Designing a minibinder against a phage tail terminator protein

How does a small helical protein hold a surface that is part oily and part polar? This site, on a phage tail terminator protein from Paracoccaceae, sets leucine and valine beside amides, exposed backbone and charges of both signs. A binder has to cover the nonpolar part without leaving buried polar groups short of partners. Every structure and binding outcome here is computed, not measured.

The target, possibly one domain of the protein: MLERIYDRLKNSGQFGDVLVVESIEAISSSAVTAAEDGSLFLTPWRERAKAPPYATGGHRQTVDFQFVTALVLRRHDDPRGDARARQFDASKALVEVLLAGWSPELSGFPVFLIGAEGTGLGNGVSIYAQTWQVSRFLTGAPT

The starting binder: SFVDEAERLADAGDRAGLVDYFVEHRREAESPESRIVFHIAFIRAGLASGSTLKALRRLLARFPERRDEVRAAIERTPDPRSRRILERILRALS

Modelled complex:
């Protein structure tokens, strides 16, 4: 799942780096020291499993996989913020067009947006973190 | 060609189609010439990161003859925000 999401973001060719990190806290540390403007962090966030809907046959659960994309925003060279607003809108749209409604797996479950949050990191760096969800099936061995 | 298809999708404002087409044809778009075409098409569709803008600016600095492609793209771009992004890139290079 995460690898397919990473590949889609990476293969867009529109981010300087797509960086898989372990947690949101690790994003803050990495964003201050290494990230270029227009880098994107990708992190798994949470999984929530549903009980199997049927008691008979093979084991099959729906698992809701949640992940975060954190867009790195650096430097505001525009005193009035006009260029920053345009770049933010275009960068957010890029992530959203790549992910919203896209199905990473043959099951056909779409990725959808749950929420978003902006966080300042100091030194003219901020992140815009969007939380996404996509479902998958978890199947057990028939034995 | 894939250049013609990228321009057609950008002209139509087909953001999802443009993204899917580029992801599918990523390996064919590795040359500097192809990267210029796709970066312009993405910007025209309102899709850009800071890395998109920096990469295009660097390519146009190294290939100044390609700046006419940006001028032509501005004329074809109805969205005023996308036009202003492209115009700003040209101004930064002059």
């Amino acid at each position: 799942m995460l690898e397919r999401i990473y590949d889609r973001l990476k293969n867009s060719g529109q981010f300087g780096d797509v960086l898989v990190v372990e947690s949101i806290e690790a994003i803050s540390s990495s964003a201050v020291t290494a990230a270029e403007d227009g880098s994107l962090f990708l992190t798994p966030w949470r999984e929530r499993a549903k009980a199997p809907p049927y008691a008979t046959g093979g084991h099959r659960q729906t698992v809701d996989f949640q992940f975060v994309t954190a867009l790195v925003l650096r430097r505001h060279d525009d005193p009035r913020g006009d260029a920053r607003a345009r770049q933010f809108d275009a960068s957010k749209a890029l992530v959203e067009v790549l992910l919203a409604g896209w199905s990473p797996e043959l099951s056909g479950f779409p990725v959808f947006l749950i929420g978003a949050e902006g966080t300042g990191l100091g030194n003219g760096v901020s992140i815009y973190a969007q939380t996404w969800q996509v479902s998958r099936f978890l199947t057990g061995a028939p034995t | 060609s894939f250049v013609d298809e990228a321009e057609r999708l950008a002209d139509a404002g087909d953001r999802a189609g443009l993204v899917d087409y580029f992801v599918e044809h990523r390996r064919e778009a590795e040359s500097p010439e192809s990267r210029i075409v796709f970066h312009i098409a993405f910007i025209r569709a309102g899709l850009a990161s800071g890395s998109t803008l920096k990469a295009l600016r660097r390519l146009l600095a190294r290939f100044p003859e390609r700046r006419d492609e940006v001028r032509a793209a501005i004329e074809r771009t109805p969205d005023p925000r996308s036009r202003r992004i492209l115009e700003r890139i040209l101004r930064a290079l002059s």

Replacements are always in the binder, and each trial is made on the running best and compared with it, beginning with the starting design.

What comes of R15→Y/G46→R/L47→Y/S51→A? R15 rests on target V97, G46 grazes target A90 and A93, and L47 covers target A93, L94 and V97. S51 touches target F15 and hydrogen-bonds to the backbone of target G16.

Result: Predicted binding is far weaker, and no reliable complex emerges. Larger side chains may crowd the target helix, but no single replacement can be blamed.

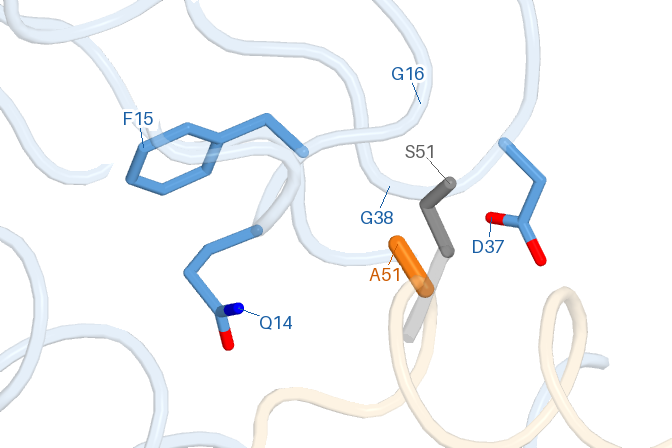
S51→A near target Q14, F15 and G16, with the old side chain gray, the new one orange and target residues blue. Only one of the repeated predictions is pictured each time, with dashes for its possible hydrogen bonds; a bond that most other predictions lack is treated as absent in the text.

How about R15→W/F22→W/R26→S? R15 touches target V97, F22 lies against target S12 and G13, and R26 hydrogen-bonds to target N11.

Result: Predicted affinity falls sharply. The binder's placement becomes uncertain, so we cannot separate the added bulk of two tryptophans from serine's shorter reach.

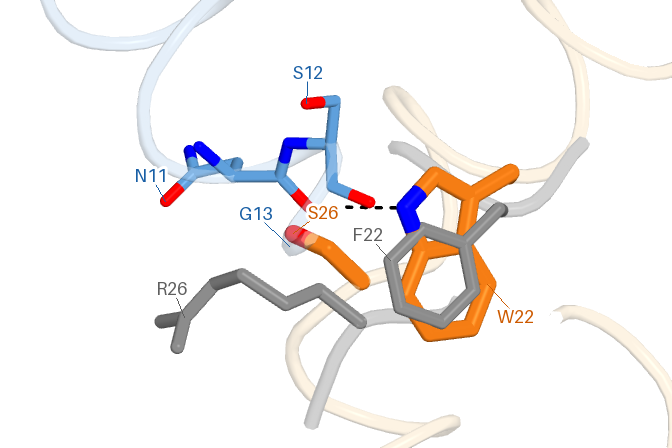
F22→W and R26→S with target N11, S12 and G13.

What does V19→G/V23→I/H39→W/L47→S do? V19 and L47 share the target's nonpolar patch from A93 to L98, V23 meets target N11, and H39 hydrogen-bonds to target Q14.

Result: Much weaker binding is predicted, without a dependable pose. Glycine and serine plausibly leave the oily patch uncovered, though the other replacements may contribute.

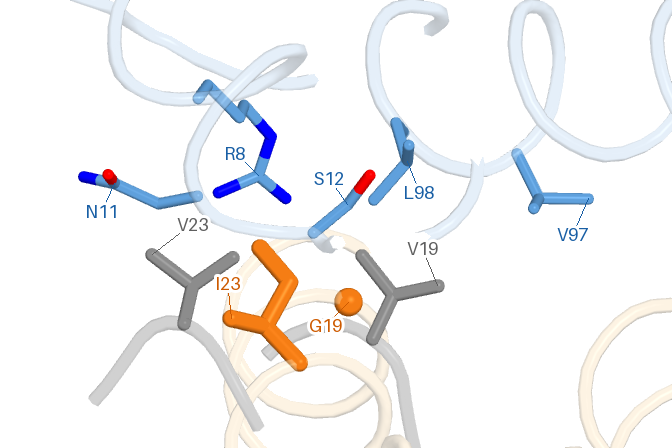
V23→I and V19→G with target R8, N11, S12, V97 and L98.

Now a single replacement: what happens with T52→F? The threonine hydrogen-bonds to both the backbone and the side chain of target Q14.

Result: Predicted affinity drops steeply, and the model finds no convincing way to dock the binder. A phenyl ring is probably too large for a position this close to the target's loop.

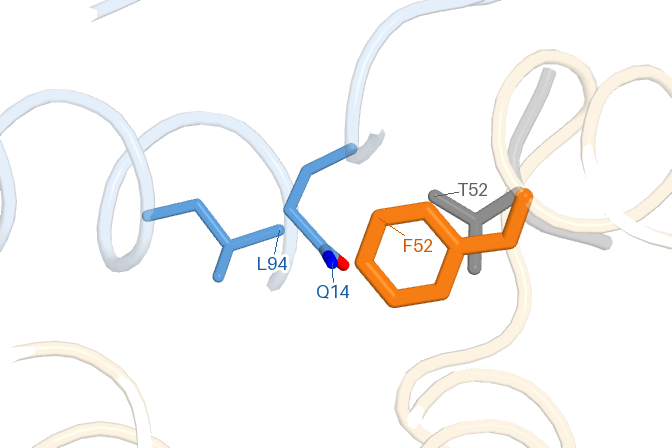
T52→F with target Q14 and L94.

And G46→V? This loop glycine only brushes target A90 and A93.

Result: Predicted binding is far weaker, with no trustworthy pose. So faint a contact does not explain the loss. Glycine can take backbone angles that valine resists, and the loop carrying L47 may need them.

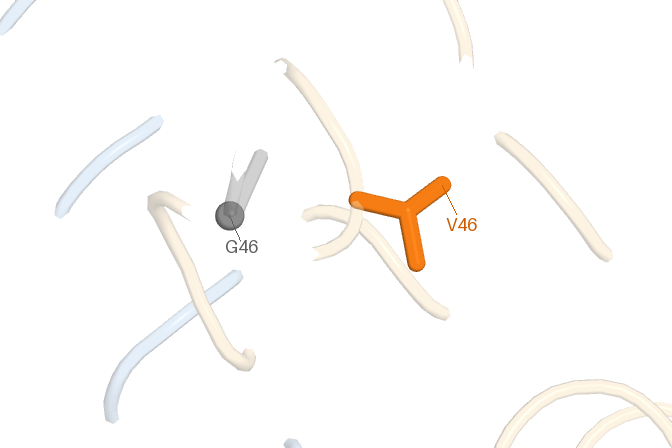
G46→V, with the variant laid onto the earlier design's pose and no target residue close enough to draw.

Where does A16→L/D20→K/F42→V/S49→E lead? A16 grazes target V97, D20 forms a salt bridge with target R8, and F42 lies on target Q14 and L94. S49 touches target F15 and hydrogen-bonds to the backbone of target Q14.

Result: Predicted affinity falls a long way, leaving the complex ill-defined. Lysine facing arginine, a lost aromatic ring and a buried carboxylate are all possible causes.

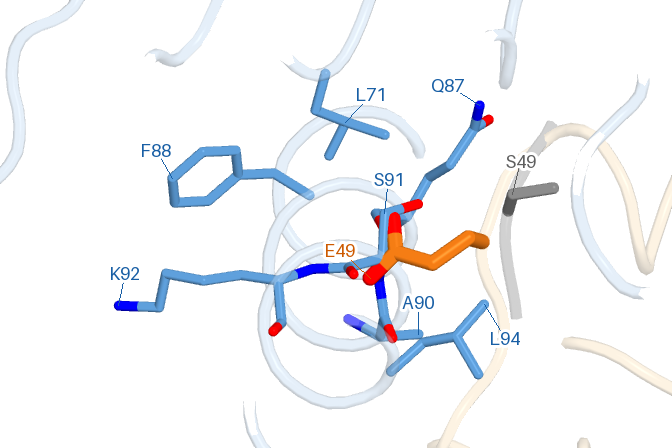
S49→E, with the variant laid onto the earlier design's pose, near target Q87, A90, S91 and L94.

What follows from R26→D? The arginine both leans on target N11 and hydrogen-bonds to it.

Result: The model predicts much weaker binding and settles on no clear pose. Aspartate is probably too short to cover the target's asparagine, and it also reverses the charge.

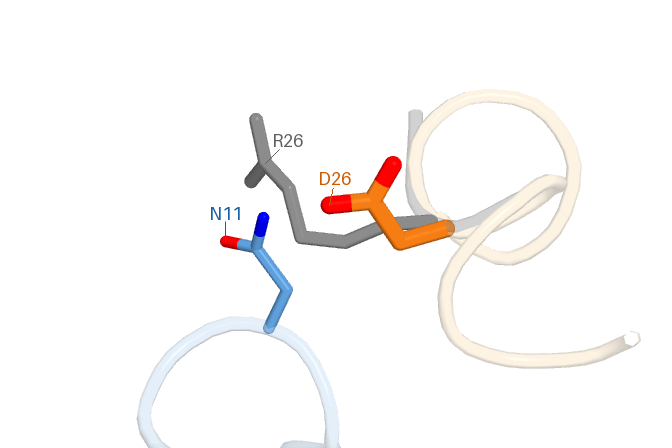
R26→D with target N11.

What about D14→E? This loop aspartate has no lasting contact with the target.

Result: Predicted binding is essentially unchanged, and the replacement is not kept. Glutamate makes no lasting contact either, as might be expected when the same charge moves out by one carbon.

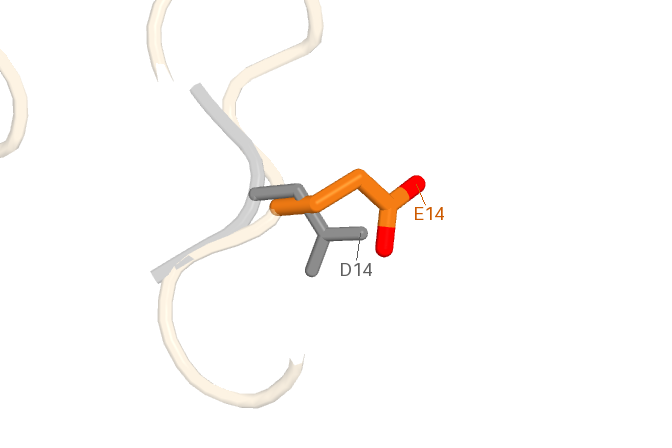
D14→E, with no target residue close enough to draw.

How does K54→E fare? The lysine forms a salt bridge with target E36.

Result: Predicted affinity falls. The glutamate finds no steady partner, and binder H39 loses its hydrogen bond to target Q14. The likely cause is that attraction to the target's acidic loop becomes repulsion.

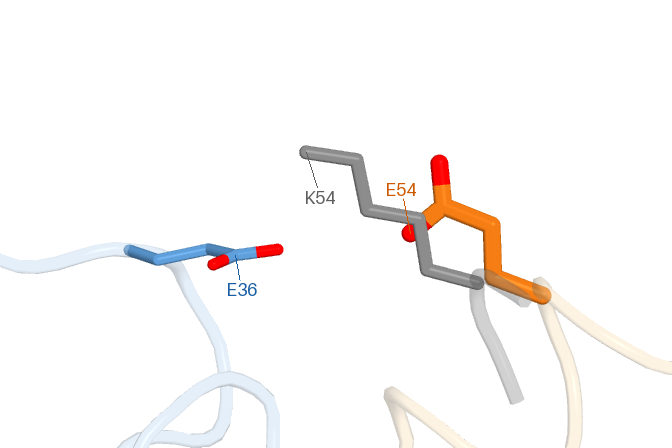
K54→E with target E36.

What do we get from V19→N/G46→F/L47→W/R88→Y? V19 covers target V97 and L98, G46 and L47 adjoin the same helix, and R88 sits near the like charge of target R86.

Result: Predicted binding is much weaker, and no credible pose remains. Losing G46 may be enough, judging by the valine trial, and an amide on the nonpolar patch could add to the cost.

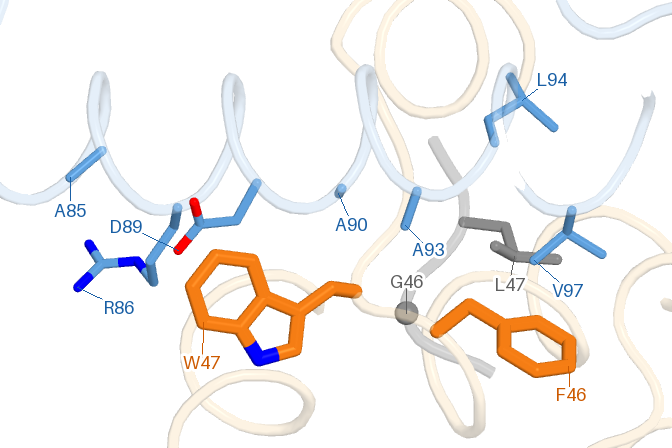
L47→W and G46→F, with the variant laid onto the earlier design's pose, near target A90, A93, L94 and V97.

What happens with R26→Y? Again, the arginine touches and hydrogen-bonds to target N11.

Result: Weaker binding is predicted. Tyrosine keeps the contact but not the hydrogen bond. Binder V23 and T52 gain packing on target R8 and Q14, respectively, while L47 leaves target V97 and A48 loses its backbone-to-backbone bonds with target A90 and S91. The binder seems to shift without gaining enough in return.

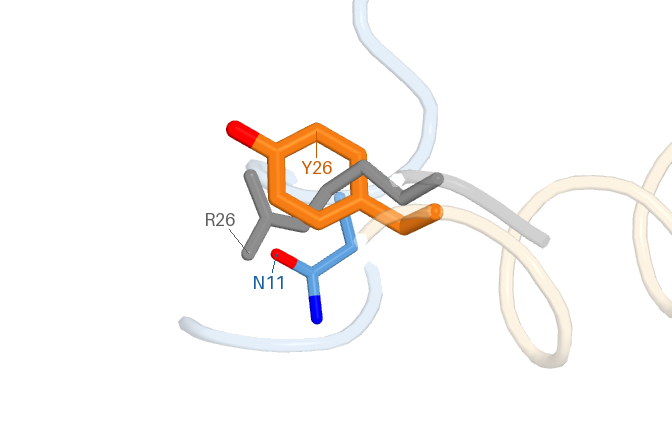
R26→Y with target N11.

What is the effect of D20→S/R84→E/R88→E? D20 pairs with target R8, while both arginines lie near target R86.

Result: Predicted affinity falls greatly, and the pose is unresolved. Glutamates ought to suit a nearby arginine, so suspicion rests on the lost D20 salt bridge, although this trial does not isolate it.

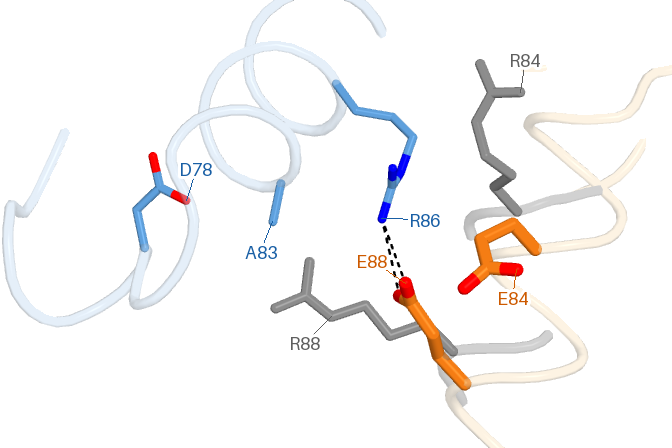
R84→E and R88→E with target D78, A83 and R86.

And R15→G/A48→V/R88→W? R15 touches target V97, the backbone of A48 hydrogen-bonds to target A90 and S91, and R88 is near target R86.

Result: Far weaker binding is predicted, with no reliable arrangement of the two chains. Glycine may loosen its helix, or valine may crowd a close backbone approach.

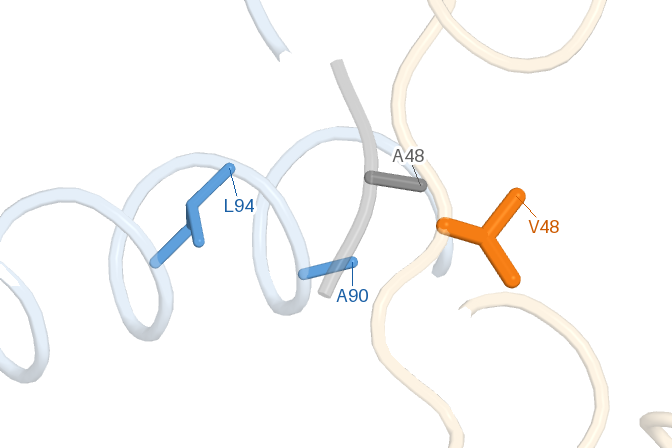
A48→V with target A90 and L94.

What does A16→R do? The alanine makes only glancing contact with target V97.

Result: Predicted binding is stronger, and this becomes the running best. The arginine hydrogen-bonds to the backbone of target V97 and A100. Reaching carbonyl oxygens at the end of that helix apparently outweighs sitting near the positive charge of target R8.

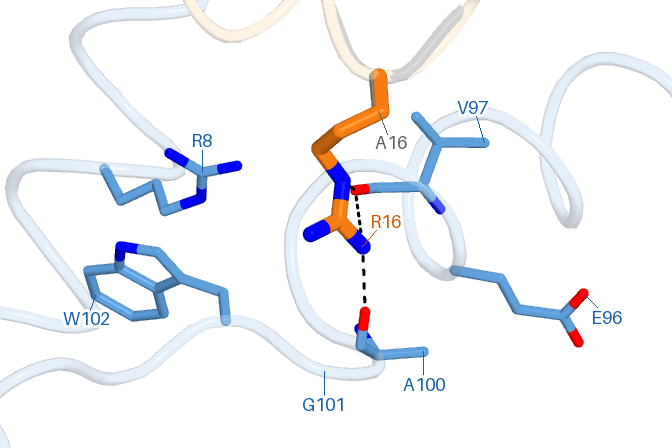
A16→R with target R8, V97, A100 and W102.

With R16 in place, what comes of R26→Y/S49→P/G50→I/T52→A? R26 hydrogen-bonds to target N11, and S49 and T52 to target Q14. S49 also touches target G38, while G50 skims target D37, G38, Q87 and S91.

Result: Predicted affinity rises, and all four replacements are carried forward. Y26 lies on target N11, P49 on target Q14 and L94, I50 on target D37 and Q87, and A52 on target Q14. Binder S51 gains a hydrogen bond to the backbone of target Q14, and K54 a salt bridge with target D37.

The L47 and A48 contacts lost with R26→Y alone are lost here too, so better packing at 49 to 52 may compensate, though no one replacement earns the credit. Alanine's acceptance at 52 also suggests that phenylalanine's problem is size more than the missing hydroxyl.

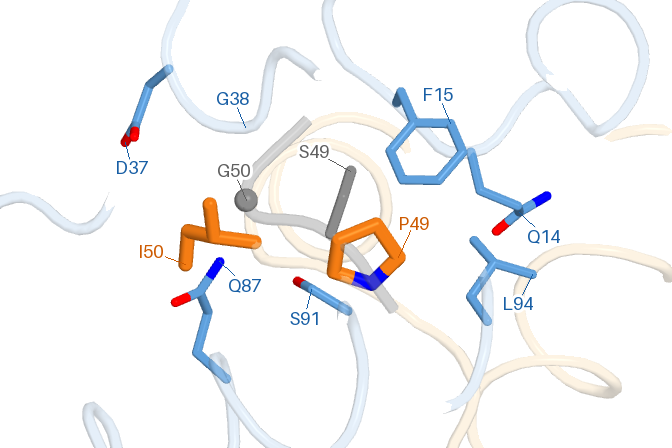
S49→P and G50→I with target Q14, D37, Q87 and L94.

What about F22→A/S51→K/R84→A? In the running best, F22 touches target S12. S51 touches target G38 and hydrogen-bonds to the backbone of target Q14 and G16, and R84 has no steady contact.

Result: Stronger binding is predicted, and these replacements are kept. K51 lies along target F15, E36 and G38 and forms a salt bridge with E36, while A22 hardly reaches the target. Binder Y26 moves from target N11 to S12, R27 meets target N11, and V23 meets target R8. Binder R15 leaves target V97, and K54 loses its bridge to target D37. Lysine's mix of packing and charge pairing is a plausible source of the gain, but it is not tested alone.

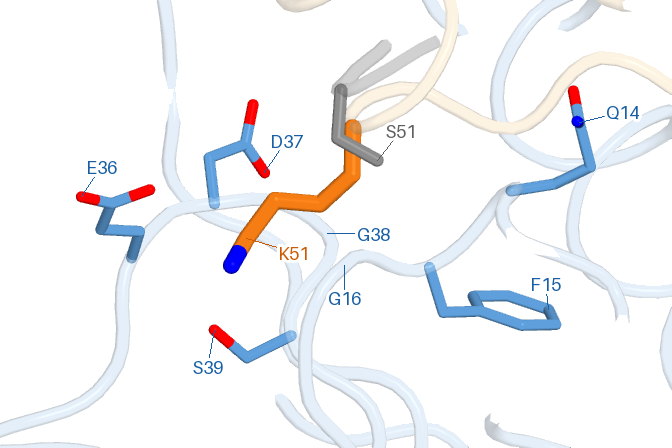
S51→K with target F15, E36 and G38.

This design is the overall best, with a confidently modelled interface and far stronger predicted binding than the start: SFVDEAERLADAGDRRGLVDYAVEHYREAESPESRIVFHIAFIRAGLAPIKALKALRRLLARFPERRDEVRAAIERTPDPRSRAILERILRALS

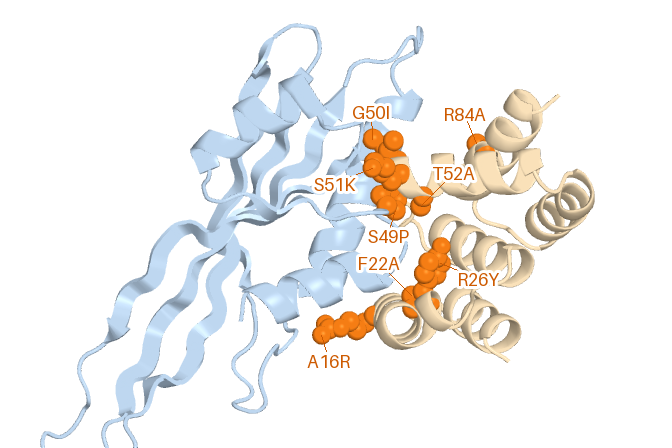
The final complex, with the target pale blue, the binder pale orange and the side chains that differ from the start as orange spheres.

So what does this target want? The predictions favor nonpolar cover for its L94, V97 and L98, supplied by binder V19, F42 and L47. Around that patch they favor a long hydrogen-bond donor at binder 16 for the target's backbone at A100, and retain an acid at 20 for target R8. Binder V23, Y26 and R27 cover the target's N11 to G13, and H39 bonds to target Q14.

At binder 49 to 52, the favored combination is proline, a branched nonpolar residue, lysine facing target E36, and a small residue against target Q14. The clearest things to avoid, each predicted to weaken binding on its own, are valine in place of G46, a bulky ring at 52, and an acid at 26 or 54. Tyrosine at 26 is favored only alongside other replacements, so it has to be judged with the rest of the interface.